# An antibody Fv against the helical face of a ribosome hibernation-promoting factor

A phenylalanine on one of the target's helices was the landmark of this site, held between the heavy and light chains of the starting antibody Fv. The target was a ribosome hibernation-promoting factor of the HPF/YfiA family from Betaproteobacteria, possibly just one domain of it.

Target sequence: MMQLDIQTNGFSITEGIRHYTTQRMQFALDRNDGQIIHARVSLADINGPRGGIDKRCQINLALVGQNNIVIEDTEADLYVAIDRASGRCERTLVRRLERLRQHSHDSATIKLADEE

Starting Fv: VH: DVQLQESGPSLVKPSQTLSLTCSVTGDSVTRGFWSWIRKFPGNRLEYMGYVEYDGTAFYNPSLKSRISITRDTSKNQYYLDLNSVTTEDTATYYCANGPLRYWGQGTLVTVSA VL: DIVLTQSPATLSVTPGNSVSLSCRASQSINIALHWYQQKSHESPRLLIKYASTRLSGIPSRFRGRGRGTRFRLSINSVETEDFGMYFCQQGREWHYTFGGGTKLEIK

Predicted structure:
């Protein structure tokens, strides 16, 4: 895996949070990490000590030769925010790479048709 | 495509150290996590531990005084050492990547006098 | 330790029928539950990660659901290649643990 940077704002990161976030992101990016320059996960407690839906997970993937993927999810439970943001990040990455594969395939198909 | 393969002895005597090697191709042991899992007779699986990309290792508490997981980045291998084995350590040992998507074939290690 | 209890221990089914396998956690693991298949003389194969996300190449007849402490793996219209052992594993809290397994066998 390329460099994974985990930052927190509004609370101190615990070993449990760091461990879970690292594992969750490893799981999400594993087969596609060759396309990723950097991954940054920003965890925040937006509203401080008074609860609610106030735990934010933001994921920023810098990709080789493409625009970044930026995903954000806010939940009452930080682990839920991490799970949902990571899942959407994985799905978005897979869809983008699949589209690029189809574009390359379509271009090759057009070339073959022209030659015939 | 990631491939993992375990190697080491199939028979170890009680009180000795069980030492296994996992050879990795298609990925680097300097990336992600690399795990050891064992399956006992009777189909019970145990997650033994893993080593992270920077060499930091995490161990199942039931094994922490006996287990060591290390790596050699120049050979793209990582290792399991389990000290002071007993017959209860008889199991099929697997190496796997951190997400447990890619597994080795597994190697049966029998601990017997 | 988070204990995962799988039931039933053995499930006999005629190919073409559908089945559902249960995994129950001793405490909430939210969605951090993974399902594996292990056929005779093979290594475990990851089928579903995070309760419901099927890995690429896994047939759509496999479906996972659940949250918290109760999880199920459904196999719609079982095929002959589906027989074997099925394990759940929690990934919420180190040290990770496995369920005792369900054997899916032909009836």
């Amino acid at each position: 895996m390329m460099q994974l940077d985990i930052q927190t704002n509004g609370f101190s990161i615990t070993e449990g949070i760091r461990h879970y976030t690292t594992q969750r992101m490893q799981f999400a990016l594993d087969r596609n990490d060759g396309q990723i320059i950097h991954a940054r996960v920003s965890l925040a407690d937006i509203n401080g000590p008074r609860g609610g839906i106030d735990k934010r997970c933001q994921i920023n993937l810098a990709l080789v030769g493409q625009n970044n993927i930026v995903i954000e999810d806010t939940e009452a439970d930080l682990y839920v925010a991490i799970d949902r943001a990571s899942g959407r990040c994985e799905r978005t990455l897979v869809r983008r790479l699949e589209r690029l594969r189809q574009h390359s395939h379509d271009s090759a198909t057009i070339k073959l048709a022209d030659e015939e | 495509d990631v491939q993992l393969q375990e190697s080491g002895p199939s028979l170890v005597k009680p009180s000795q150290t069980l030492s296994l090697t996992c050879s990795v191709t298609g990925d680097s042991v300097t990336r992600g996590f690399w795990s050891w899992i064992r399956k006992f007779p009777g189909n019970r699986l145990e997650y033994m531990g893993y080593v992270e990309y920077d060499g930091t290792a995490f161990y199942n508490p039931s094994l922490k005084s006996r287990i060591s997981i290390t790596r050699d980045t120049s050979k793209n291998q990582y290792y399991l050492d389990l000290n002071s084995v007993t017959t209860e350590d008889t199991a099929t040992y697997y190496c796997a990547n951190g997400p447990l998507r890619y597994w080795g074939q597994g190697t049966l290690v029998t601990v017997s006098a | 330790d988070i204990v995962l209890t799988q039931s039933p221990a053995t499930l006999s089914v005629t190919p073409g029928n559908s089945v559902s396998l249960s995994c129950r956690a001793s405490q909430s693991i939210n969605i951090a539950l993974h399902w594996y298949q292990q056929k005779s003389h093979e290594s475990p194969r990851l089928l579903i990660k995070y309760a419901s996300t099927r890995l690429s190449g896994i047939p759509s007849r496999f479906r996972g659901r659940g949250r918290g402490t109760r999880f199920r793996l459904s196999i719609n219209s079982v095929e002959t290649e589906d027989f074997g052992m099925y394990f759940c594993q929690q990934g919420r809290e180190w040290h990770y643990t496995f369920g005792g397994g369900t054997k899916l066998e032909i009836k």

Binder residues carry H: or L: for the heavy or light chain, and target residues have no prefix. Numbering runs sequentially along each chain and follows no antibody scheme. All structures and outcomes here were predicted by a model, and none was checked by experiment.

That phenylalanine, Phe27, lay against H:Pro99, L:His34, L:Leu46, L:Lys49 and L:Tyr50. Each trial altered the best design so far, called the reference, and was compared with it.

## The Asp30 edge and the aromatics over the helix

Trial 1 changed H:Tyr102 to Asn in CDR-H3, where the tyrosine only grazed Asp30. The result was a predicted gain, and this design became the reference. The asparagine made no lasting target contact, while L:Tyr96 acquired a hydrogen bond to Gln23. Any benefit was presumably indirect, since the local contacts did not explain it.

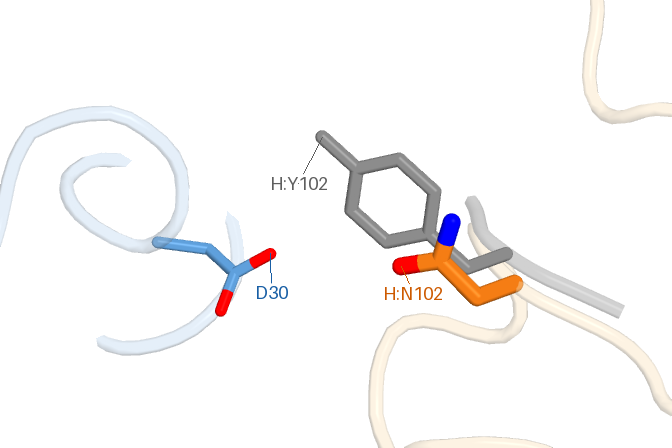
H:Tyr102 to Asn near Asp30, with the old side chain in gray, the new one in orange and the target in blue. These views use one predicted model apiece and draw its polar contacts as dashes; the text follows the consensus of the predictions, so the two can differ.

Trial 2 combined H:Phe33 to Glu, H:Tyr50 to Phe and L:His34 to Tyr. H:Phe33 had rested on Gln23 and Gln26, H:Tyr50 had lain against His19 and hydrogen-bonded to it, and L:His34 had touched Phe27. Predicted binding was much weaker, and the changes were dropped. The model could not place the variant reliably. A carboxylate may have been a poor substitute for a ring against the helix, but the changes could not be separated.

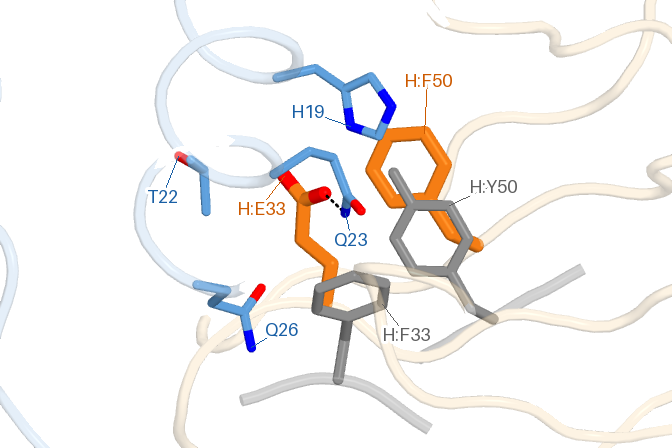
H:Phe33 to Glu and H:Tyr50 to Phe, with target His19, Thr22, Gln23 and Gln26.

Trial 3 changed only H:Tyr50 to Asn, replacing that CDR-H2 partner of His19. This was predicted to impair binding and was not kept. The asparagine scarcely reached His19, although H:Phe33 and L:Tyr96 now touched the histidine. The short amide probably could not supply the surface that the ring had offered.

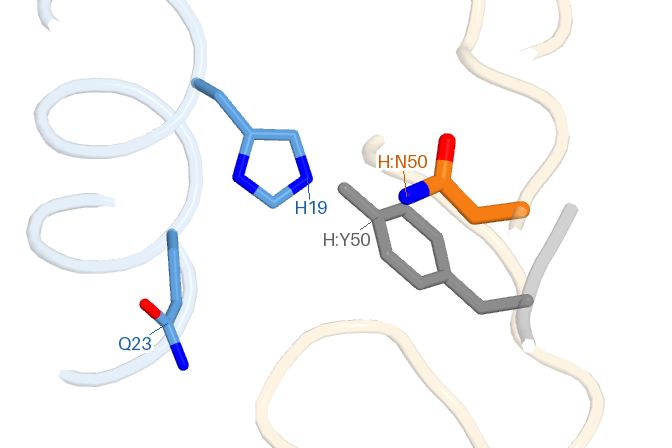
H:Tyr50 to Asn beside target His19 and Gln23.

## CDR-L3 along His19 and Gln23

Trial 4 changed L:Trp94 to Gln, where the indole had leaned on His19. By the model, the variant was more likely to bind, and it became the reference. The glutamine touched Glu15 as well as His19, H:Phe33 met His19, and the backbone of L:Gly91 hydrogen-bonded to Gln23. A slimmer, flexible side chain may have let the loop settle against the helix.

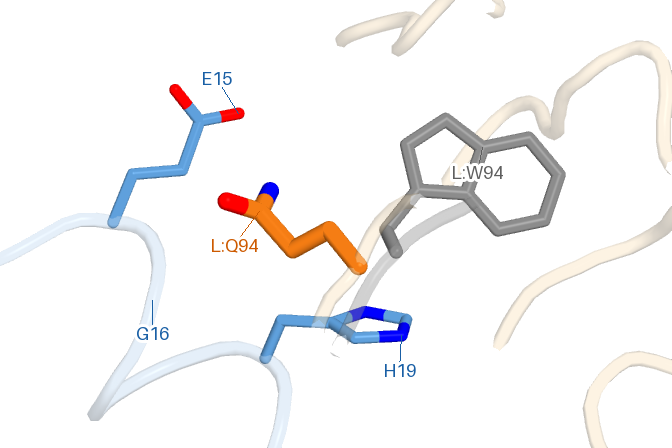
L:Trp94 to Gln with target Glu15, Gly16 and His19.

Trial 5 changed L:Gly91 to Ala, at the residue making that backbone bond to Gln23. Predicted binding was stronger, and the alanine was carried forward. The bond persisted, L:Tyr50 also bonded to Gln23, and H:Arg101 reached Phe27. Meanwhile H:Glu52 lost its hydrogen bond to His19, and L:Tyr96 its packing against Gln23. Alanine restricts the backbone more than glycine does, so it may have steadied a useful loop shape.

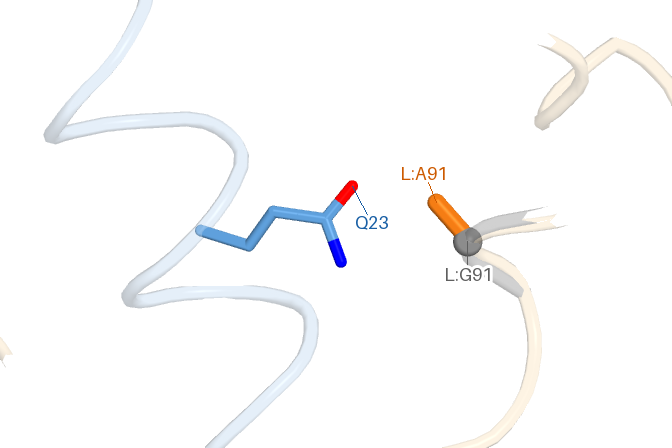
L:Gly91 to Ala next to target Gln23.

## From Arg18 to the acidic patches

Trial 6 changed H:Asn97 to Arg in CDR-H3, where the asparagine had just brushed Asp30. A predicted loss followed, so the reference stood. The arginine formed a salt bridge with Asp30 and L:Tyr96 again lay against Gln23, but H:Phe33 left Thr22 and L:Tyr50 lost its bond to Gln23. Accommodating the long side chain probably cost more than the charge pair returned.

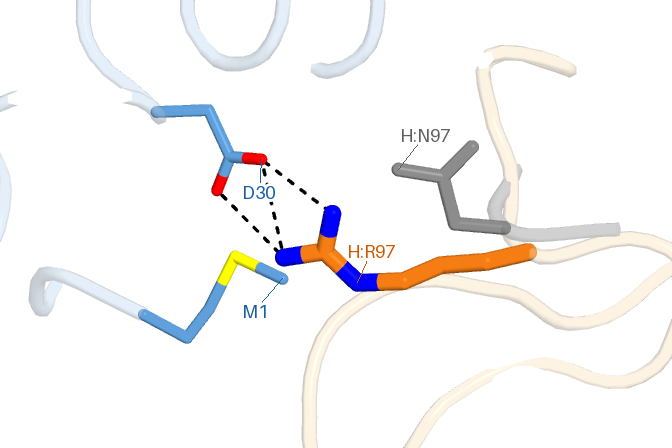
H:Asn97 to Arg with target Met1 and Asp30.

Trial 7 joined H:Tyr50 to Leu, H:Asn97 to Asp and L:Asn30 to His. The old residues had, respectively, held His19, skimmed Asp30 and hydrogen-bonded to Asp83. The model made this variant far less likely to bind, and it was set aside. L:His30 kept the Asp83 bond and added Val80, but the leucine hardly met His19 and the aspartate had no stable partner. L:Gln94 gained a bond to His19, while L:Ala91 lost its own to Gln23. Given trial 3, removing the tyrosine plausibly contributed.

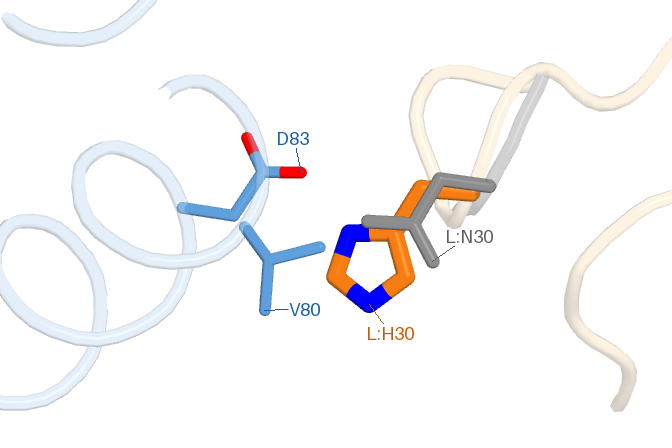
L:Asn30 to His beside target Val80 and Asp83.

Trial 8 changed H:Glu52 to Phe and H:Thr56 to Ser in CDR-H2, and returned H:Asn102 to Tyr. The glutamate had formed a salt bridge with Arg18, the threonine had no regular contact, and the asparagine had grazed Asp30. Together they were predicted to improve binding, and all three entered the reference.

H:Phe52 spread across Arg18, His19 and Thr22, while Arg18 found polar partners in H:Ser56 and H:Asp54. H:Tyr102 now lay against Asp30 and hydrogen-bonded to it, unlike in the starting design. H:Tyr50 lost its hydrogen bond to His19 but stayed in contact. Covering the helix with a ring while still satisfying Arg18 was a plausible advantage, though no change could be credited alone.

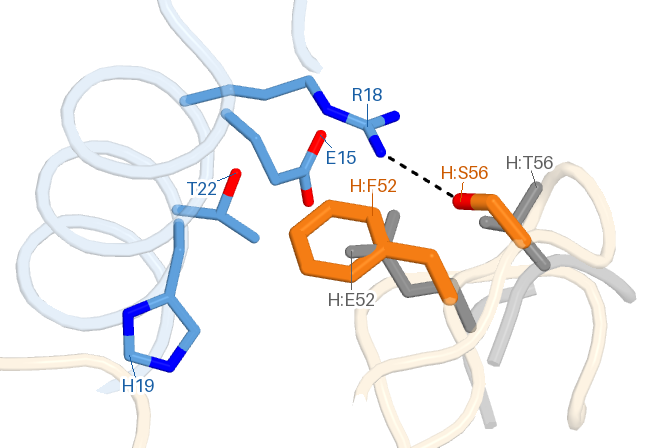
H:Glu52 to Phe and H:Thr56 to Ser, with target Glu15, Arg18, His19 and Thr22.

Trial 9 combined H:Asp27 to Arg, H:Tyr102 to Gly and L:Ala32 to Asn. The aspartate had bonded to the Met1 backbone close to Asp33, the tyrosine had held Asp30, and the alanine had touched Tyr20. The predicted loss was large, and none was kept. H:Arg27 made salt bridges with Asp30 and Asp33, and L:Asn32 bonded to Tyr20, but the glycine made no stable contact. H:Phe33, H:Tyr50 and H:Pro99 came away from Thr22, His19 and Gln23, respectively. New polar contacts apparently could not make up for looser central packing.

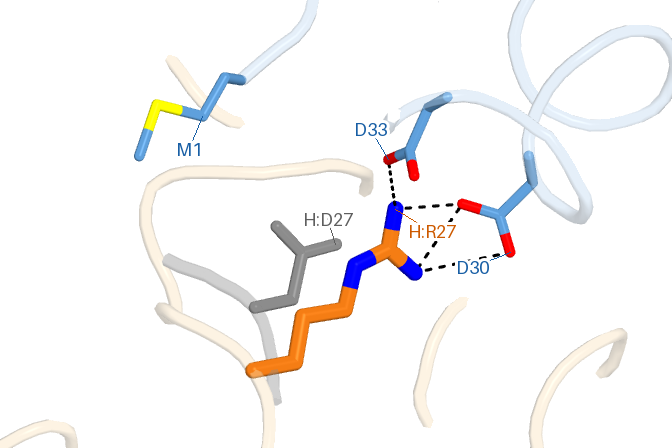
H:Asp27 to Arg with target Met1, Asp30 and Asp33.

## The central helix and the Asp83 flank

Trial 10 changed H:Phe33 to Gln, L:Lys49 to Val and L:Tyr96 to Gln. The phenylalanine had covered His19, Thr22 and Gln23, the framework lysine had touched Phe27 and paired with Glu90, and the tyrosine had bonded to His19 and Gln23. Predicted binding was far weaker, leaving the reference in place. H:Gln33 bonded to His19 without the ring's packing, the valine kept Phe27 but lost Glu90, and L:Gln96 made only faint contact. Losing both the aromatic cover and the salt bridge was the likely cause.

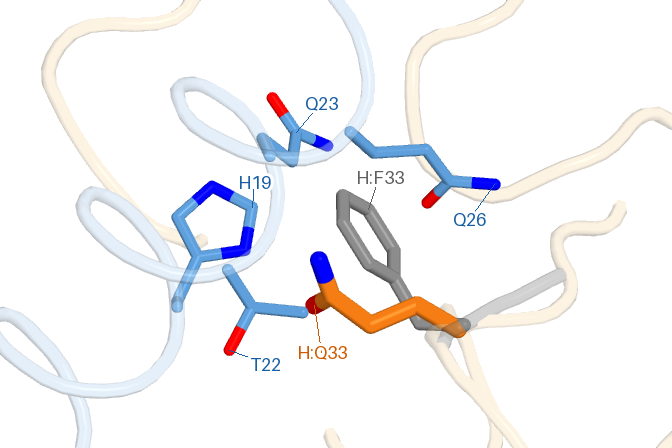
H:Phe33 to Gln over target His19, Thr22, Gln23 and Gln26.

Trial 11 changed L:Asn30 to Glu in CDR-L1, where the amide had hydrogen-bonded to Asp83. Predicted binding was essentially unchanged, and the asparagine stayed. The glutamate rested on Val80 with its charge near Asp83. Either the new packing offset the repulsion and the lost bond, or this position mattered little.

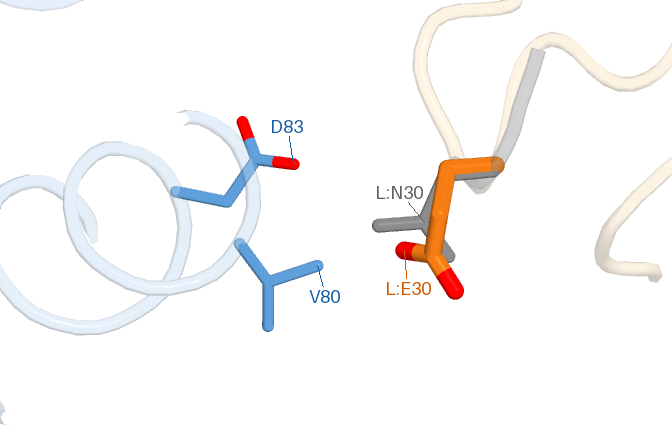
L:Asn30 to Glu beside target Val80 and Asp83.

Trial 12 combined H:Phe52 to Tyr, L:Ala91 to Asn and L:Tyr96 to Leu. The phenylalanine had covered Arg18, His19 and Thr22, the alanine's backbone had bonded to Gln23, and the tyrosine had engaged His19 and Gln23. By the model, the variant was less likely to bind, and it was discarded. H:Tyr52 and L:Asn91 preserved and extended the old contacts, but the leucine lost His19 and scarcely met Gln23. H:Ser56, H:Pro99 and H:Arg101 also lost contacts. Removing L:Tyr96 was the likeliest cause, though it was not isolated.

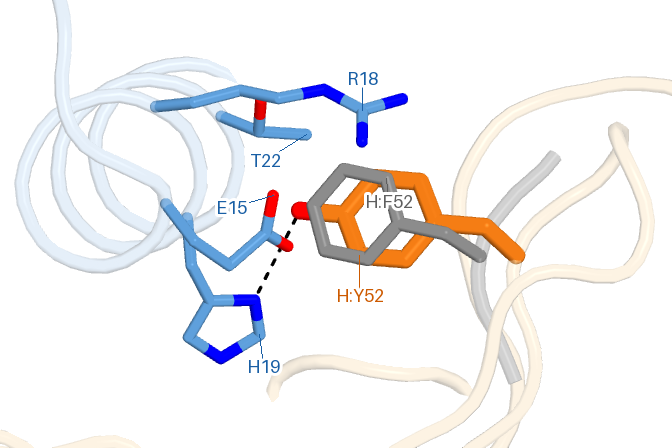
H:Phe52 to Tyr with target Glu15, Arg18, His19 and Thr22.

Trial 13 changed H:Arg101 to Lys in CDR-H3. The arginine had touched Phe27 and paired with Asp30, close to the target's own Arg31. There was no appreciable predicted gain or loss, so the arginine remained. Lysine kept the Phe27 contact and the salt bridge without the close approach to Arg31, suggesting that either long, positive side chain could serve.

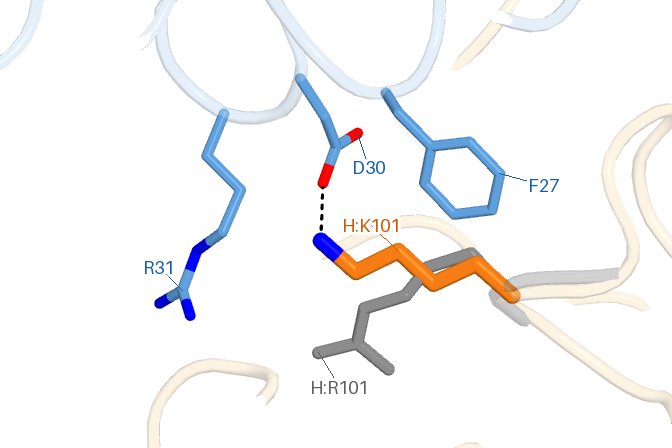
H:Arg101 to Lys among target Phe27, Asp30 and Arg31.

Trial 14 changed L:Asn30 to Glu, L:Ile31 to Asp and L:Tyr96 to Asp. The first two had contacted Asp83, and the tyrosine His19 and Gln23. The set was predicted to impair binding severely and was dropped. L:Glu30 had no lasting contact, L:Asp31 paired with Arg24 but sat near Asp83, and L:Asp96 hardly reached Gln23. L:Arg92 gained a salt bridge with Asp83, while L:Ala32 left Tyr20. Since L:Glu30 alone had been neutral, the other changes or the accumulated negative charge were probably responsible.

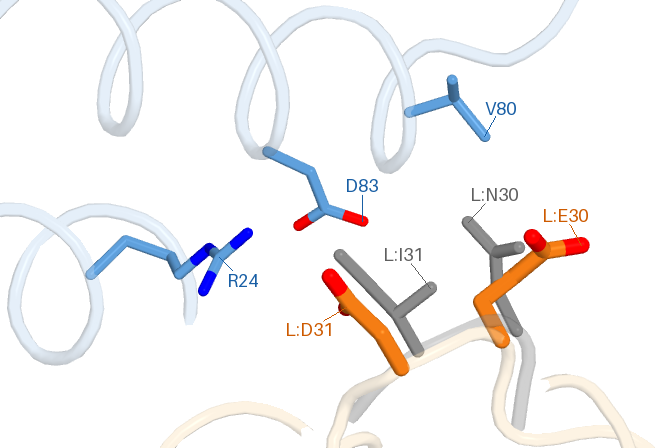
L:Ile31 to Asp and L:Asn30 to Glu, with target Arg24, Val80 and Asp83.

## CDR-L2 and the heavy-chain rings

Trial 15 combined H:Tyr53 to Glu, H:Tyr102 to Val and L:Tyr50 to Ser. H:Tyr53 had only brushed Arg18, H:Tyr102 had held Asp30, and L:Tyr50 had bonded to Gln23 while lying against Arg24 and Phe27. A large predicted loss left the reference as it was. No dependable arrangement of the complex emerged, so the new contacts were unknown. Stripping rings from several loops may have removed too much complementary surface.

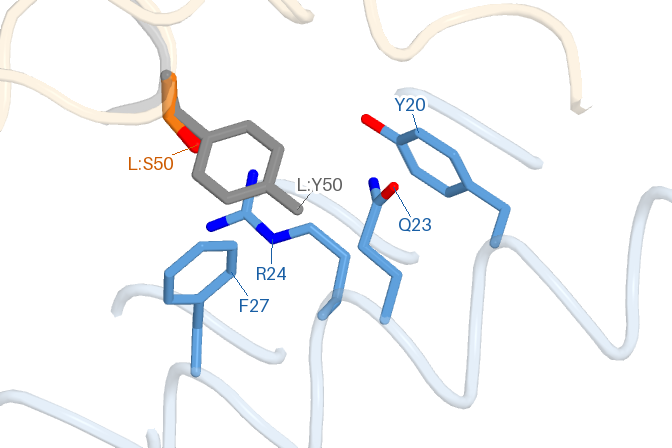
L:Tyr50 to Ser, with the variant overlaid on the reference pose, near target Tyr20, Gln23, Arg24 and Phe27.

Trial 16 changed L:Ser56 to Gly, at a CDR-L2 position with no persistent target contact. The variant was about as likely to bind, by the model, and the serine was retained. Glycine found no partner either, as expected for a position outside the interface.

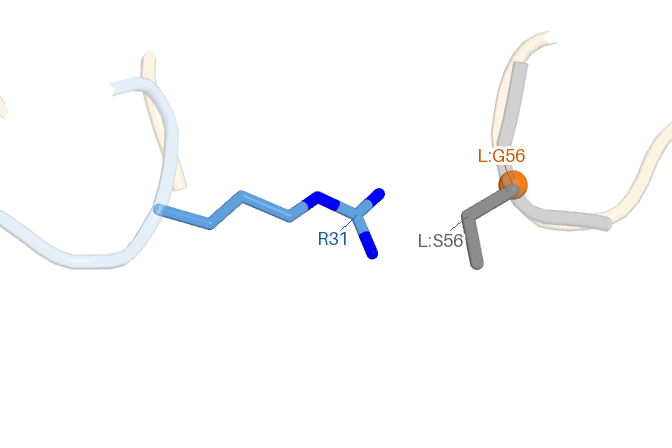
L:Ser56 to Gly, shown with target Arg31.

Trial 17 changed H:Phe33 to Leu in CDR-H1. The ring had spanned His19, Thr22 and Gln23, and the backbone had bonded to Gln26. Predicted binding was weaker, so phenylalanine stayed. Leucine retained His19 and Thr22 but lost Gln23 and Gln26, and H:Ser56 released Arg18. Hydrophobicity alone seemed insufficient without the reach of a broad, flat ring.

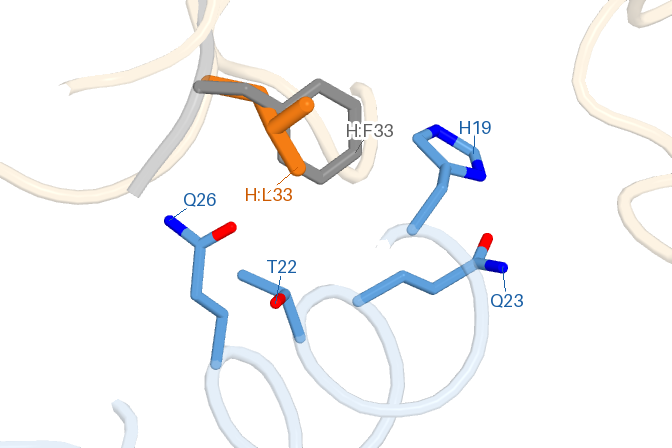
H:Phe33 to Leu over target His19, Thr22, Gln23 and Gln26.

Trial 18 changed H:Tyr53 to Glu alone, at the CDR-H2 tyrosine that lightly touched Arg18. This was predicted to impair binding greatly and was not adopted. The glutamate found no stable partner, H:Ser56 lost its bond to Arg18, and H:Tyr102 lost its packing against Asp30. The tyrosine's slight contact did not explain so large an effect. It may have supported the loop, or an acid next to H:Asp54 may have disturbed it.

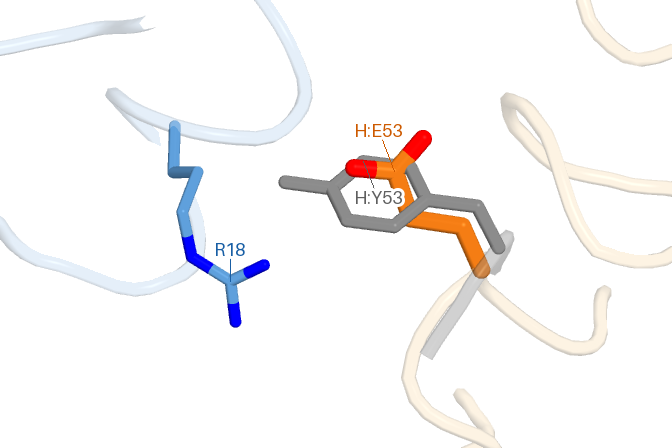
H:Tyr53 to Glu near target Arg18.

## The interface as a whole

The best design was that of trial 8, with much stronger predicted binding than the start and a confidently modelled interface. It carried H:Glu52 to Phe, H:Thr56 to Ser, L:Gly91 to Ala and L:Trp94 to Gln, with H:Tyr102 restored.

Final Fv: VH: DVQLQESGPSLVKPSQTLSLTCSVTGDSVTRGFWSWIRKFPGNRLEYMGYVFYDGSAFYNPSLKSRISITRDTSKNQYYLDLNSVTTEDTATYYCANGPLRYWGQGTLVTVSA VL: DIVLTQSPATLSVTPGNSVSLSCRASQSINIALHWYQQKSHESPRLLIKYASTRLSGIPSRFRGRGRGTRFRLSINSVETEDFGMYFCQQAREQHYTFGGGTKLEIK

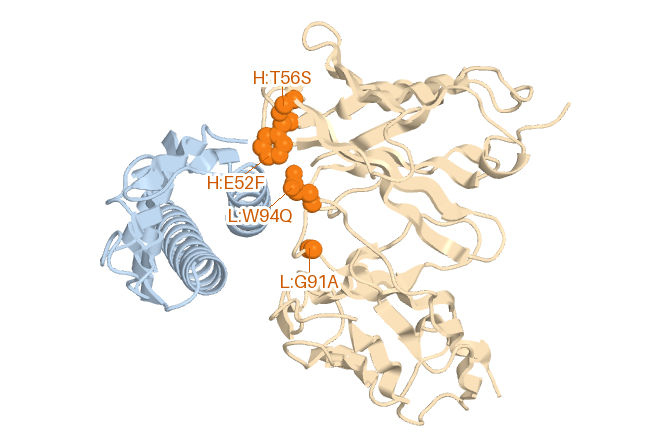
The final complex, with the target in pale blue, the binder in pale orange and side chains that differ from the start as orange spheres.

The predictions favored aromatic cover along the helix from Arg18 to Phe27. Single changes supported H:Phe33 and H:Tyr50 there, and H:Tyr53 at the margin, while the evidence for H:Phe52, L:Tyr50 and L:Tyr96 came only from combinations. In CDR-L3, the model preferred the small L:Ala91 to glycine and the flexible L:Gln94 to tryptophan. The favored design also kept Phe27 enclosed, offered Gln23 hydrogen bonds, met Arg18 with H:Asp54 and H:Ser56, and paired Glu90 with L:Lys49. Asp30 was served about equally by H:Arg101 or H:Lys101.

The predictions argued against replacing the central rings with smaller or acidic side chains, and against adding salt bridges at the rim when they came at the expense of contacts with His19, Thr22 and Gln23.